# An antibody Fv on inorganic pyrophosphatase, side chain by side chain

Target, inorganic pyrophosphatase (possibly one domain of it): MENLFWSRLDQLIASSEIIIDRPKGSRHPRYPDFTYPLDYGYLTGTTTVDGHGVDVWQGSVEHRRLTAIACTVDIEKKDAEIKLIIGCTEEDIGIIEDFHNGPFQSAIIIRRE

Starting antibody, heavy- and light-chain variable domains: VH: EVQLVESGGGLVQPGGSLRLSCAASGYTFGDYHTHWVRQAPGKGLEWVGMISAEYLVTRFNPNFKDRFTISADTSKNTAYLQMNSLRAEDTAVYYCATSGYGGYYFAYWGQGTLVTVSS VL: DIQMTQSPSSLSASVGDRVTITCKSSQSLYYRFKGKNALAWYQQKPGKAPKLLIYWADKLQSGVPSRFSGSGSGTDFTLTISSLQPEDFATYYCQQYRHVPFTFGQGTKVEIK

Backbone model:
Amino acid sequence: MENLFWSRLDQLIASSEIIIDRPKGSRHPRYPDFTYPLDYGYLTGTTTVDGHGVDVWQGSVEHRRLTAIACTVDIEKKDAEIKLIIGCTEEDIGIIEDFHNGPFQSAIIIRRE
Amino acid sequence: EVQLVESGGGLVQPGGSLRLSCAASGYTFGDYHTHWVRQAPGKGLEWVGMISAEYLVTRFNPNFKDRFTISADTSKNTAYLQMNSLRAEDTAVYYCATSGYGGYYFAYWGQGTLVTVSS
Amino acid sequence: DIQMTQSPSSLSASVGDRVTITCKSSQSLYYRFKGKNALAWYQQKPGKAPKLLIYWADKLQSGVPSRFSGSGSGTDFTLTISSLQPEDFATYYCQQYRHVPFTFGQGTKVEIK
């Protein structure tokens, strides 16, 4: 029996639209050495505690299935978030993990079965 | 035109304290991390720690976190290294250096300030 | 902590010689999201601050002569000076920035005959 958490995320995704505002290879607007390794964006019509939409990594696979989440803790911003991992291979997930693990941010990846 | 100027070094007795300053100019201070790196006479380089100028959050080499603190005053474009409970082995030239986000290599360095800890 | 070991500790060479310095890390320095290795090389002359030569293992810093090059991947890295010049006598350091605390090799002193 699948955990209701995952099916609720599927419902959230289905009722929303993914907006990619940081395409793969784009530079961060303030930090020129900081580029996005995959398409990154958010779900429309959703909000987090800080008022922004739920963040999404969109990978190299054409299907848009939710296969994992990244649970991030950022000690600079003093926040913790989840980020949806959609259409990603294991290689893509490893890239996402490395992206979110640095001197001021840590992440764990929780894979869907 | 990027410049980093350290100051505040000098002679201090064991157990004493010093505060070093790193005055920065020629770049947007909040867009970079500031690092402290030290070098004992005739020895190699040792990373002391860093501060995120935008968020004022620090990371340290574990060898120093209990005795040294790093701070910054963004209105003065200045980072500080507060050194307490100084020991003879802390004698070194102390450099400040900058890195960007996403890559922690040091393109710009100050000329260093000497701290001598001796009775 | 990641240990950085340089070889040799010192060397003597003539002007025009090809010089290589190696640096070995105790852990891989590879960043999957960058497709690059988090390694830098520095030159330090007596009484002066270190000067950045190479970043991301093989990228030449602006203003550094093209006789300097970097190579390697994972745990094994090399700095090459293709034709040694009199101004190249200095101590050279590798530095990893994959994981905090950031660490340096012990240095390689290059002396010109």

Inorganic pyrophosphatase splits pyrophosphate into two phosphates. Every structure here, and every rise, fall or standstill in binding, is a computed estimate, not a measurement. Residues are numbered sequentially along each chain.

The site combines target loops (R30 to P37, I75 to K77, N101 to F104) with a helical stretch, G94 to F99. It offers positive charge at R30, negative charge at D33, E76, E97 and D98, and greasy surface at F34, P37, F99, P103 and F104.

In the starting model, heavy-chain D31 and E54 form salt bridges with target R30, while heavy-chain H33, M50, V57 and R59 pack against target F104. Heavy-chain S52 hydrogen-bonds to target E76. On the other side, light-chain R32 pairs with target E97 and D98, and light-chain F33 sits against target P37, D98 and F99.

## The tip of CDR-L1 and the charge at R30

Step 1 makes two neighboring light-chain changes in CDR-L1, R32Q/F33M. Computed binding goes down sharply. In the parent sequence, R32 forms salt bridges with target E97 and D98 and hydrogen-bonds to the backbone of G94, while F33 packs on P37, D98 and F99. The new pair has no reliable modelled pose. A likely factor is that glutamine carries no charge to offer the two acids, but the changes are not separated. The parent sequence stays.

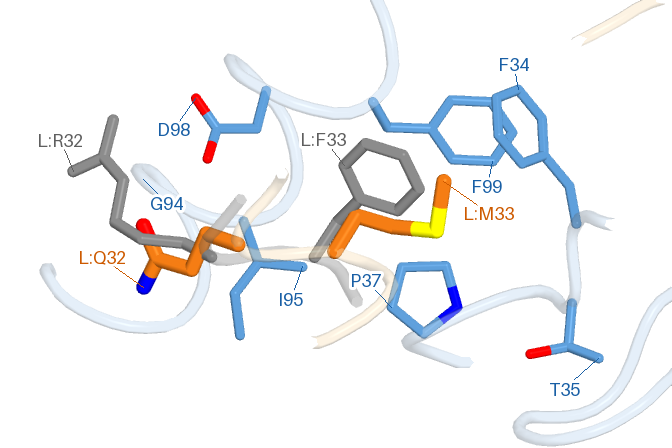
Light-chain R32Q and F33M beside target G94, D98, P37 and F99, with the old side chains in gray, the new ones in orange and the target's residues in blue. Throughout, dashed lines are the polar contacts of just the one model drawn; the text counts only contacts that most of the models share.

Step 2 is a single heavy-chain change in CDR-H2, E54D. It leaves predicted binding about where it was. E54 forms a salt bridge with target R30, and D54 forms the same one. Both side chains are acidic, so the shorter one probably serves nearly as well. With nothing gained, the parent sequence keeps E54.

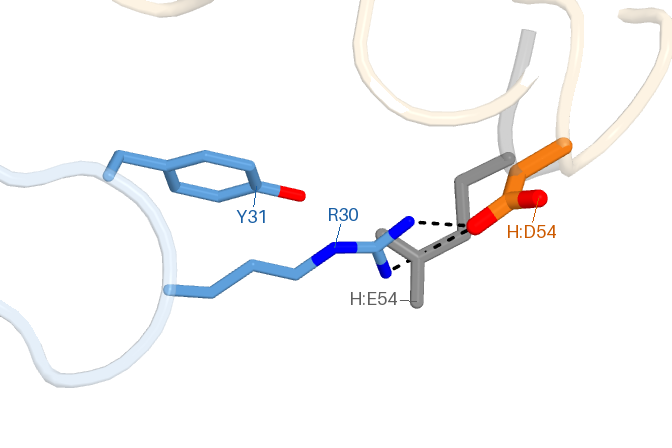
Heavy-chain E54D near target R30 and Y31.

Step 3 puts lysine at two positions, heavy-chain E54K and light-chain F33K. The pair is predicted to diminish binding heavily. E54 loses its negative charge opposite target R30, and F33 gives up an aromatic ring that packs on P37, D98 and F99. Neither lysine can be placed with confidence. Two positive charges facing each other at R30 would plausibly repel, though the drop cannot be assigned to one change. The parent sequence is unchanged.

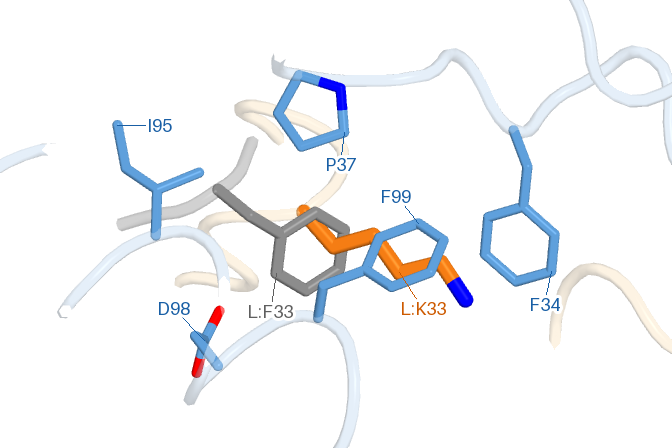
Light-chain F33K near target F34, P37, D98 and F99.

## CDR-H3 and CDR-L1 around D33 and F34

Step 4 combines heavy-chain G103K, in CDR-H3, with light-chain K34L, in CDR-L1. It comes out ahead in the prediction, and both changes enter the parent sequence. G103 has no steady target contact, whereas K103 packs on target D33 and forms a salt bridge with it. K34 hydrogen-bonds to the backbone of D33; L34 instead packs on target F34. Opposite charges at D33 and a greasy match at F34 both make sense, but their shares are unknown. Heavy-chain Y55 loses its packing on K77, and light-chain R32 its packing on I95.

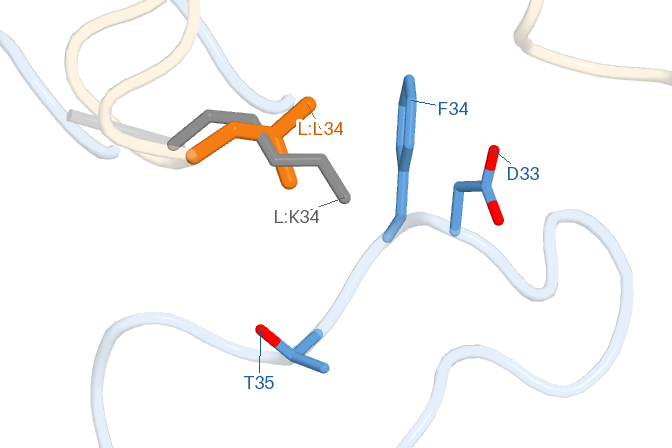
Light-chain K34L near target D33, F34 and T35.

Step 5 pairs heavy-chain L56G, in CDR-H2, with light-chain Y31F, in CDR-L1. Again computed binding goes up, and both changes are carried forward. The contacts say little about why: position 56 has no steady target contact before or after, and position 31 only grazes target D98 with either ring. Losing the tyrosine hydroxyl evidently costs nothing in this combination.

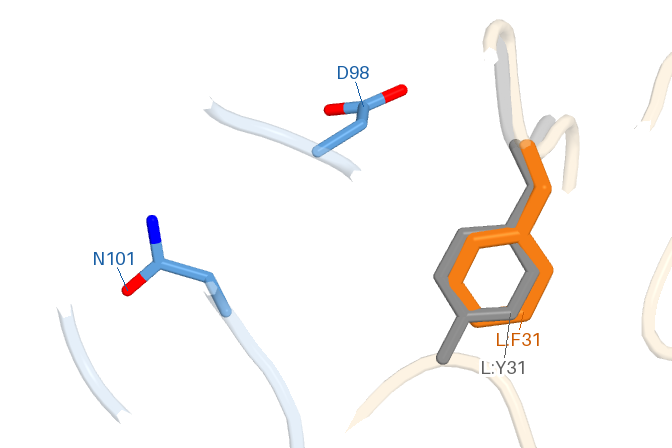
Light-chain Y31F near target D98 and N101.

## CDR-H2 at E76, with CDR-L1 opposite

Step 6 joins heavy-chain Y55F, in CDR-H2, to light-chain L34R. The combination falls far behind in the prediction. Y55 packs on target E76 and makes a backbone hydrogen bond to K78; F55 still packs on E76, adds R30, and loses that bond. R34 keeps its packing on target F34. One plausible cost is setting a charged side chain against that greasy ring, but the step does not isolate it. The parent sequence remains.

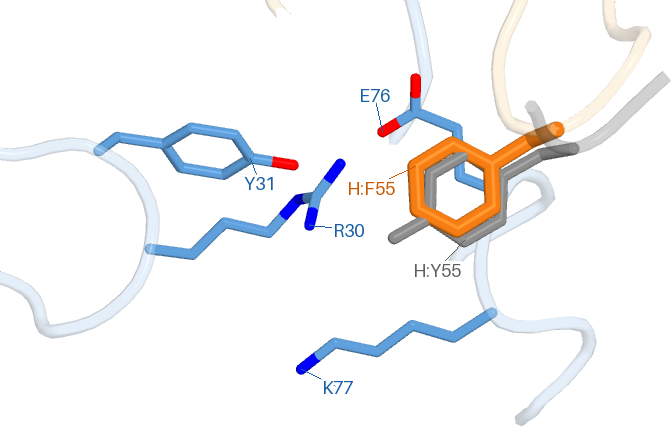
Heavy-chain Y55F near target R30, Y31, E76 and K77.

Step 7 makes the changes heavy-chain V57L, in CDR-H2, and light-chain R32T. Predicted binding drops steeply. V57 packs on target I75 and F104. R32 hydrogen-bonds to the backbone of G94, packs on G94 and D98, and makes a backbone hydrogen bond to D98. No trustworthy pose emerges for either replacement. Threonine is shorter and uncharged, so it probably cannot replace arginine beside D98; whether leucine also hurts is unresolved. Both changes are dropped.

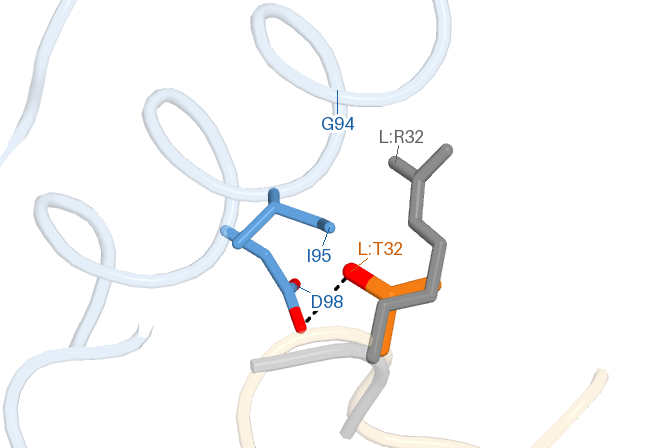
Light-chain R32T near target G94, I95 and D98.

Step 8 tests heavy-chain Y55L alone. It is predicted to diminish binding by a wide margin. The tyrosine's packing on target E76 and its backbone hydrogen bond to K78 have no dependable counterpart in the new model. Leucine has neither an aromatic ring nor a hydroxyl, which may be why it fails to stand in. Because nothing else changes, this loss belongs to position 55, and Y55 stays.

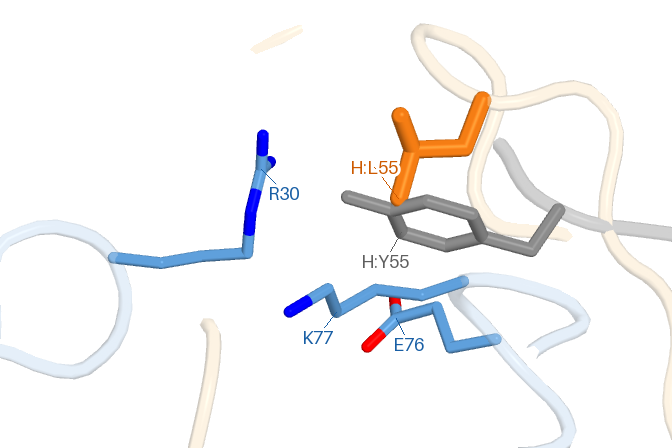
Heavy-chain Y55L near target R30, E76 and K77.

Step 9 trims two light-chain neighbors, F33V/L34V. The result is behind the parent sequence, by a clear but not extreme amount. V33 keeps its packing on target F34, D98 and F99 but loses P37, while V34 still packs on F34. Light-chain F31 gains packing on F34, and R32 loses its backbone hydrogen bond to D98. Valine's smaller surface probably fills this greasy area less well. The parent sequence keeps F33 and L34.

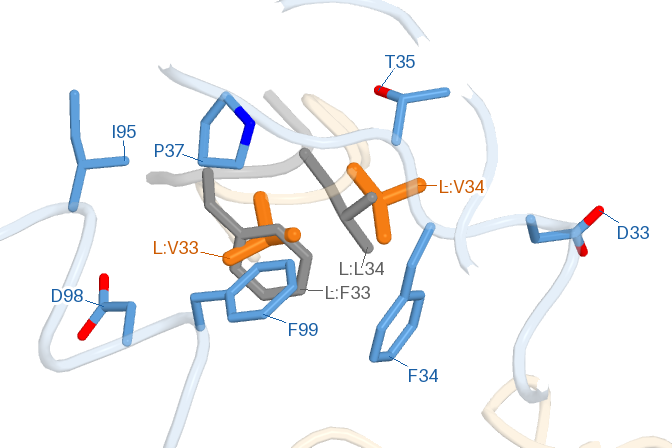
Light-chain F33V and L34V near target F34, P37, D98 and F99.

## The surface around F104 and E76

Step 10 combines heavy-chain H33L, in CDR-H1, with light-chain F33W. Computed binding goes down by a large amount. H33 hydrogen-bonds to target E76 and packs on F104; L33 keeps only the packing, as expected for a side chain with no polar group. W33 retains all of F33's contacts and adds I95, so its contacts do not account for the loss. The parent sequence is kept.

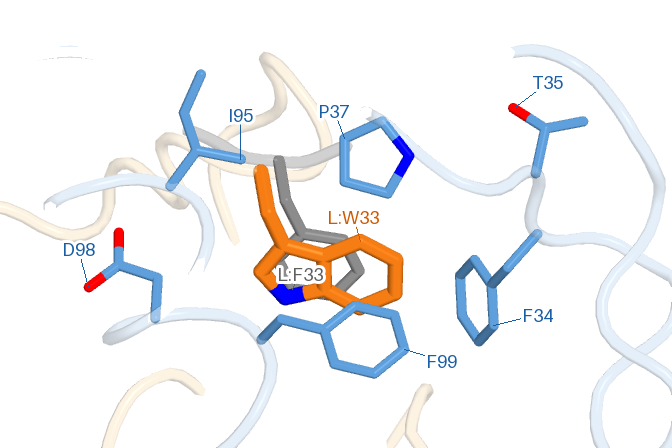
Light-chain F33W near target F34, P37, I95, D98 and F99.

Step 11 makes the changes heavy-chain S52T, in CDR-H2, and light-chain F102G, in CDR-L3. The pair comes out behind in the prediction. S52 hydrogen-bonds to target E76 and packs on E76 and F104, but T52 only grazes I75. F102 touches P103 lightly, and G102 not at all. Nearby, M50, V57 and R59 lose contacts with P103 or F104, although E54 regains its salt bridge with R30. Threonine keeps a hydroxyl, so its extra bulk is the likelier problem at position 52. Neither change is adopted.

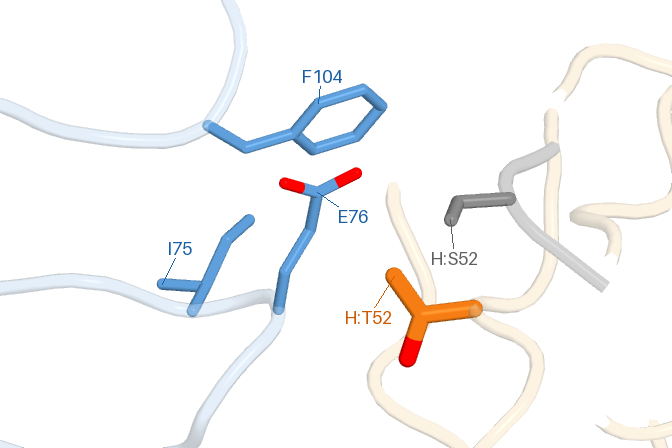
Heavy-chain S52T near target I75, E76 and F104.

Step 12 pairs two heavy-chain changes, R59M in CDR-H2 and Y101H in CDR-H3. Together they are predicted to weaken binding. R59 hydrogen-bonds to the backbone of target P103 and packs on F104; M59 keeps only the packing. Y101 packs on Y31 and E76, and H101 only on Y31. Methionine's lack of a charged, strongly polar group probably explains the missing bond, but the blame cannot be divided. R59 and Y101 remain.

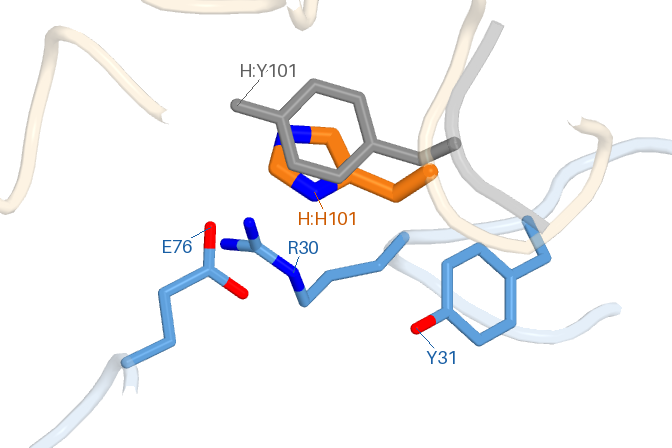
Heavy-chain Y101H near target R30, Y31 and E76.

Step 13 changes two light-chain positions, F33I in CDR-L1 and F102S in CDR-L3. Predicted binding falls far below that of the parent sequence. F33 packs on target F34, P37, D98 and F99, whereas F102 has only a light touch on P103. The new side chains lack a credible pose. Isoleucine is greasy but not aromatic, which may matter among F34 and F99. The parent sequence stands.

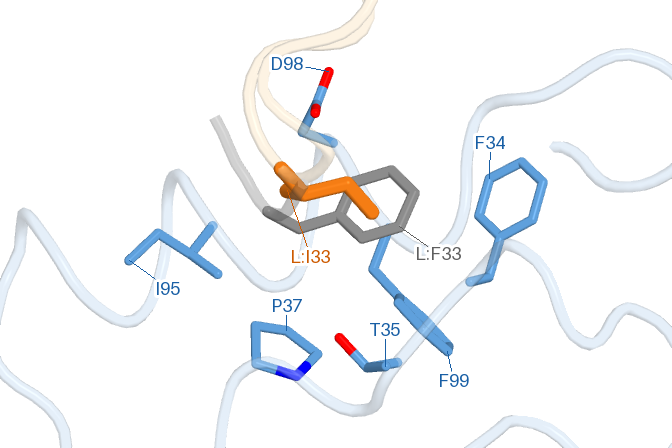
Light-chain F33I near target F34, P37, D98 and F99.

Step 14 replaces two heavy-chain residues, H33V in CDR-H1 and M50Y in CDR-H2. It lands behind the parent sequence in the prediction. V33 loses the hydrogen bond to target E76 and the packing on F104. Y50 gains a hydrogen bond to E76 but gives up M50's packing on P103 and F104. S52 and V57 also lose contact with F104. The new polar contact apparently does not repay the lost greasy ones. H33 and M50 stay.

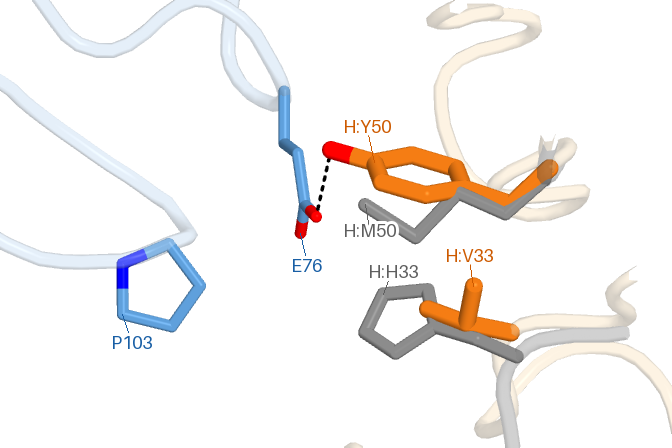
Heavy-chain H33V and M50Y near target E76 and P103, with the old binder laid onto the new pose.

## CDR-H2 and CDR-L1 away from direct contact

Step 15 makes one heavy-chain change in CDR-H2, A53P. Computed binding goes down. Position 53 has no steady target contact with either residue, so the contacts do not explain the result. Proline restricts the backbone more than alanine does, which may matter in this loop. A53 is retained.

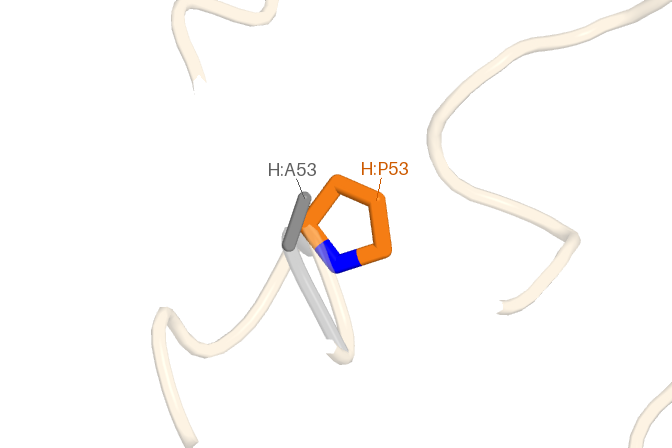
Heavy-chain A53P, with no target residue close enough to be drawn.

Step 16 places two changes in CDR-H2 of the heavy chain, Y55F/T58I. The prediction puts the pair far behind. Y55 packs on target E76 and makes a backbone hydrogen bond to K78; T58 only brushes F104. Neither replacement settles into a reliable pose. Phenylalanine differs from tyrosine only by the hydroxyl, so that group may matter, but T58I could equally contribute. The parent sequence carries on.

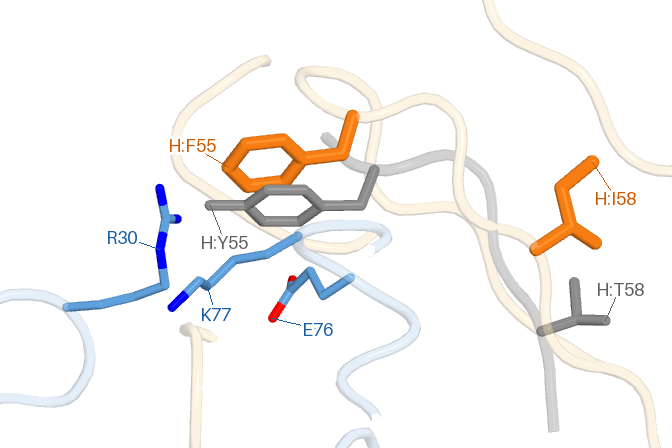
Heavy-chain Y55F and T58I near target R30, E76 and K77.

Step 17 is a single light-chain change in CDR-L1, A38Q. It is predicted to boost binding strongly, and Q38 joins the parent sequence. Neither A38 nor Q38 has a steady target contact. Elsewhere, heavy-chain E54 regains its salt bridge with target R30, heavy-chain Y101 hydrogen-bonds to R30, and light-chain F31 packs on F34. Against that, H33 loses its hydrogen bond to E76, M50 its packing on P103, and F33 its packing on D98. The benefit is presumably indirect; the contacts do not show how it arises.

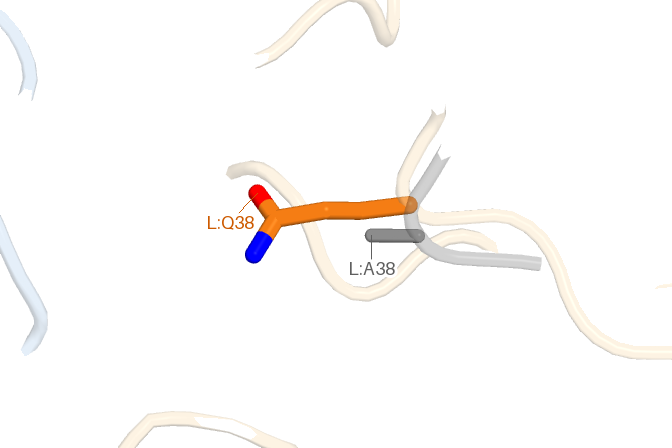
Light-chain A38Q, with no target residue close enough to be drawn.

## What this target wants from a binder

The best design overall is the one from step 17, predicted to bind far better than the starting antibody. It carries heavy-chain L56G and G103K and light-chain Y31F, K34L and A38Q: VH: EVQLVESGGGLVQPGGSLRLSCAASGYTFGDYHTHWVRQAPGKGLEWVGMISAEYGVTRFNPNFKDRFTISADTSKNTAYLQMNSLRAEDTAVYYCATSGYGKYYFAYWGQGTLVTVSS VL: DIQMTQSPSSLSASVGDRVTITCKSSQSLYFRFLGKNQLAWYQQKPGKAPKLLIYWADKLQSGVPSRFSGSGSGTDFTLTISSLQPEDFATYYCQQYRHVPFTFGQGTKVEIK

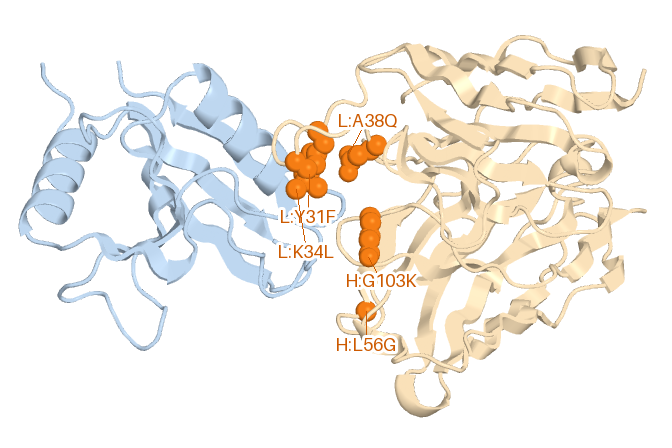
The whole final complex, with the target in pale blue, the binder in pale orange and the side chains that differ from the start as orange spheres.

The predictions favor charges that answer the target's own. Heavy-chain position 54 wants an acid facing target R30, with aspartate about as good as glutamate. Heavy-chain K103 suits D33, and light-chain R32 suits E97 and D98. Lysine at 54 and uncharged residues at 32 are best avoided, although each was tried only alongside another change.

Light-chain position 33 favors phenylalanine against F34, P37 and F99. Methionine, lysine, valine, tryptophan and isoleucine all come in behind, always with a partner change. At light-chain position 34, leucine suits F34 and appears in the better designs; arginine and valine appear in worse ones, again in combinations.

Heavy-chain Y55 has the clearest case: leucine alone costs a great deal, while phenylalanine is doubtful because it was never tested alone. Around F104, P103 and E76, the predictions favor keeping heavy-chain H33, M50, S52, V57 and R59, a mix of greasy and polar side chains, though their individual weights remain open.

Positions without direct contact still count. Proline at heavy-chain 53 is unfavorable by itself, and glutamine at light-chain 38 is strongly favorable by itself. A search confined to contacting residues would miss both.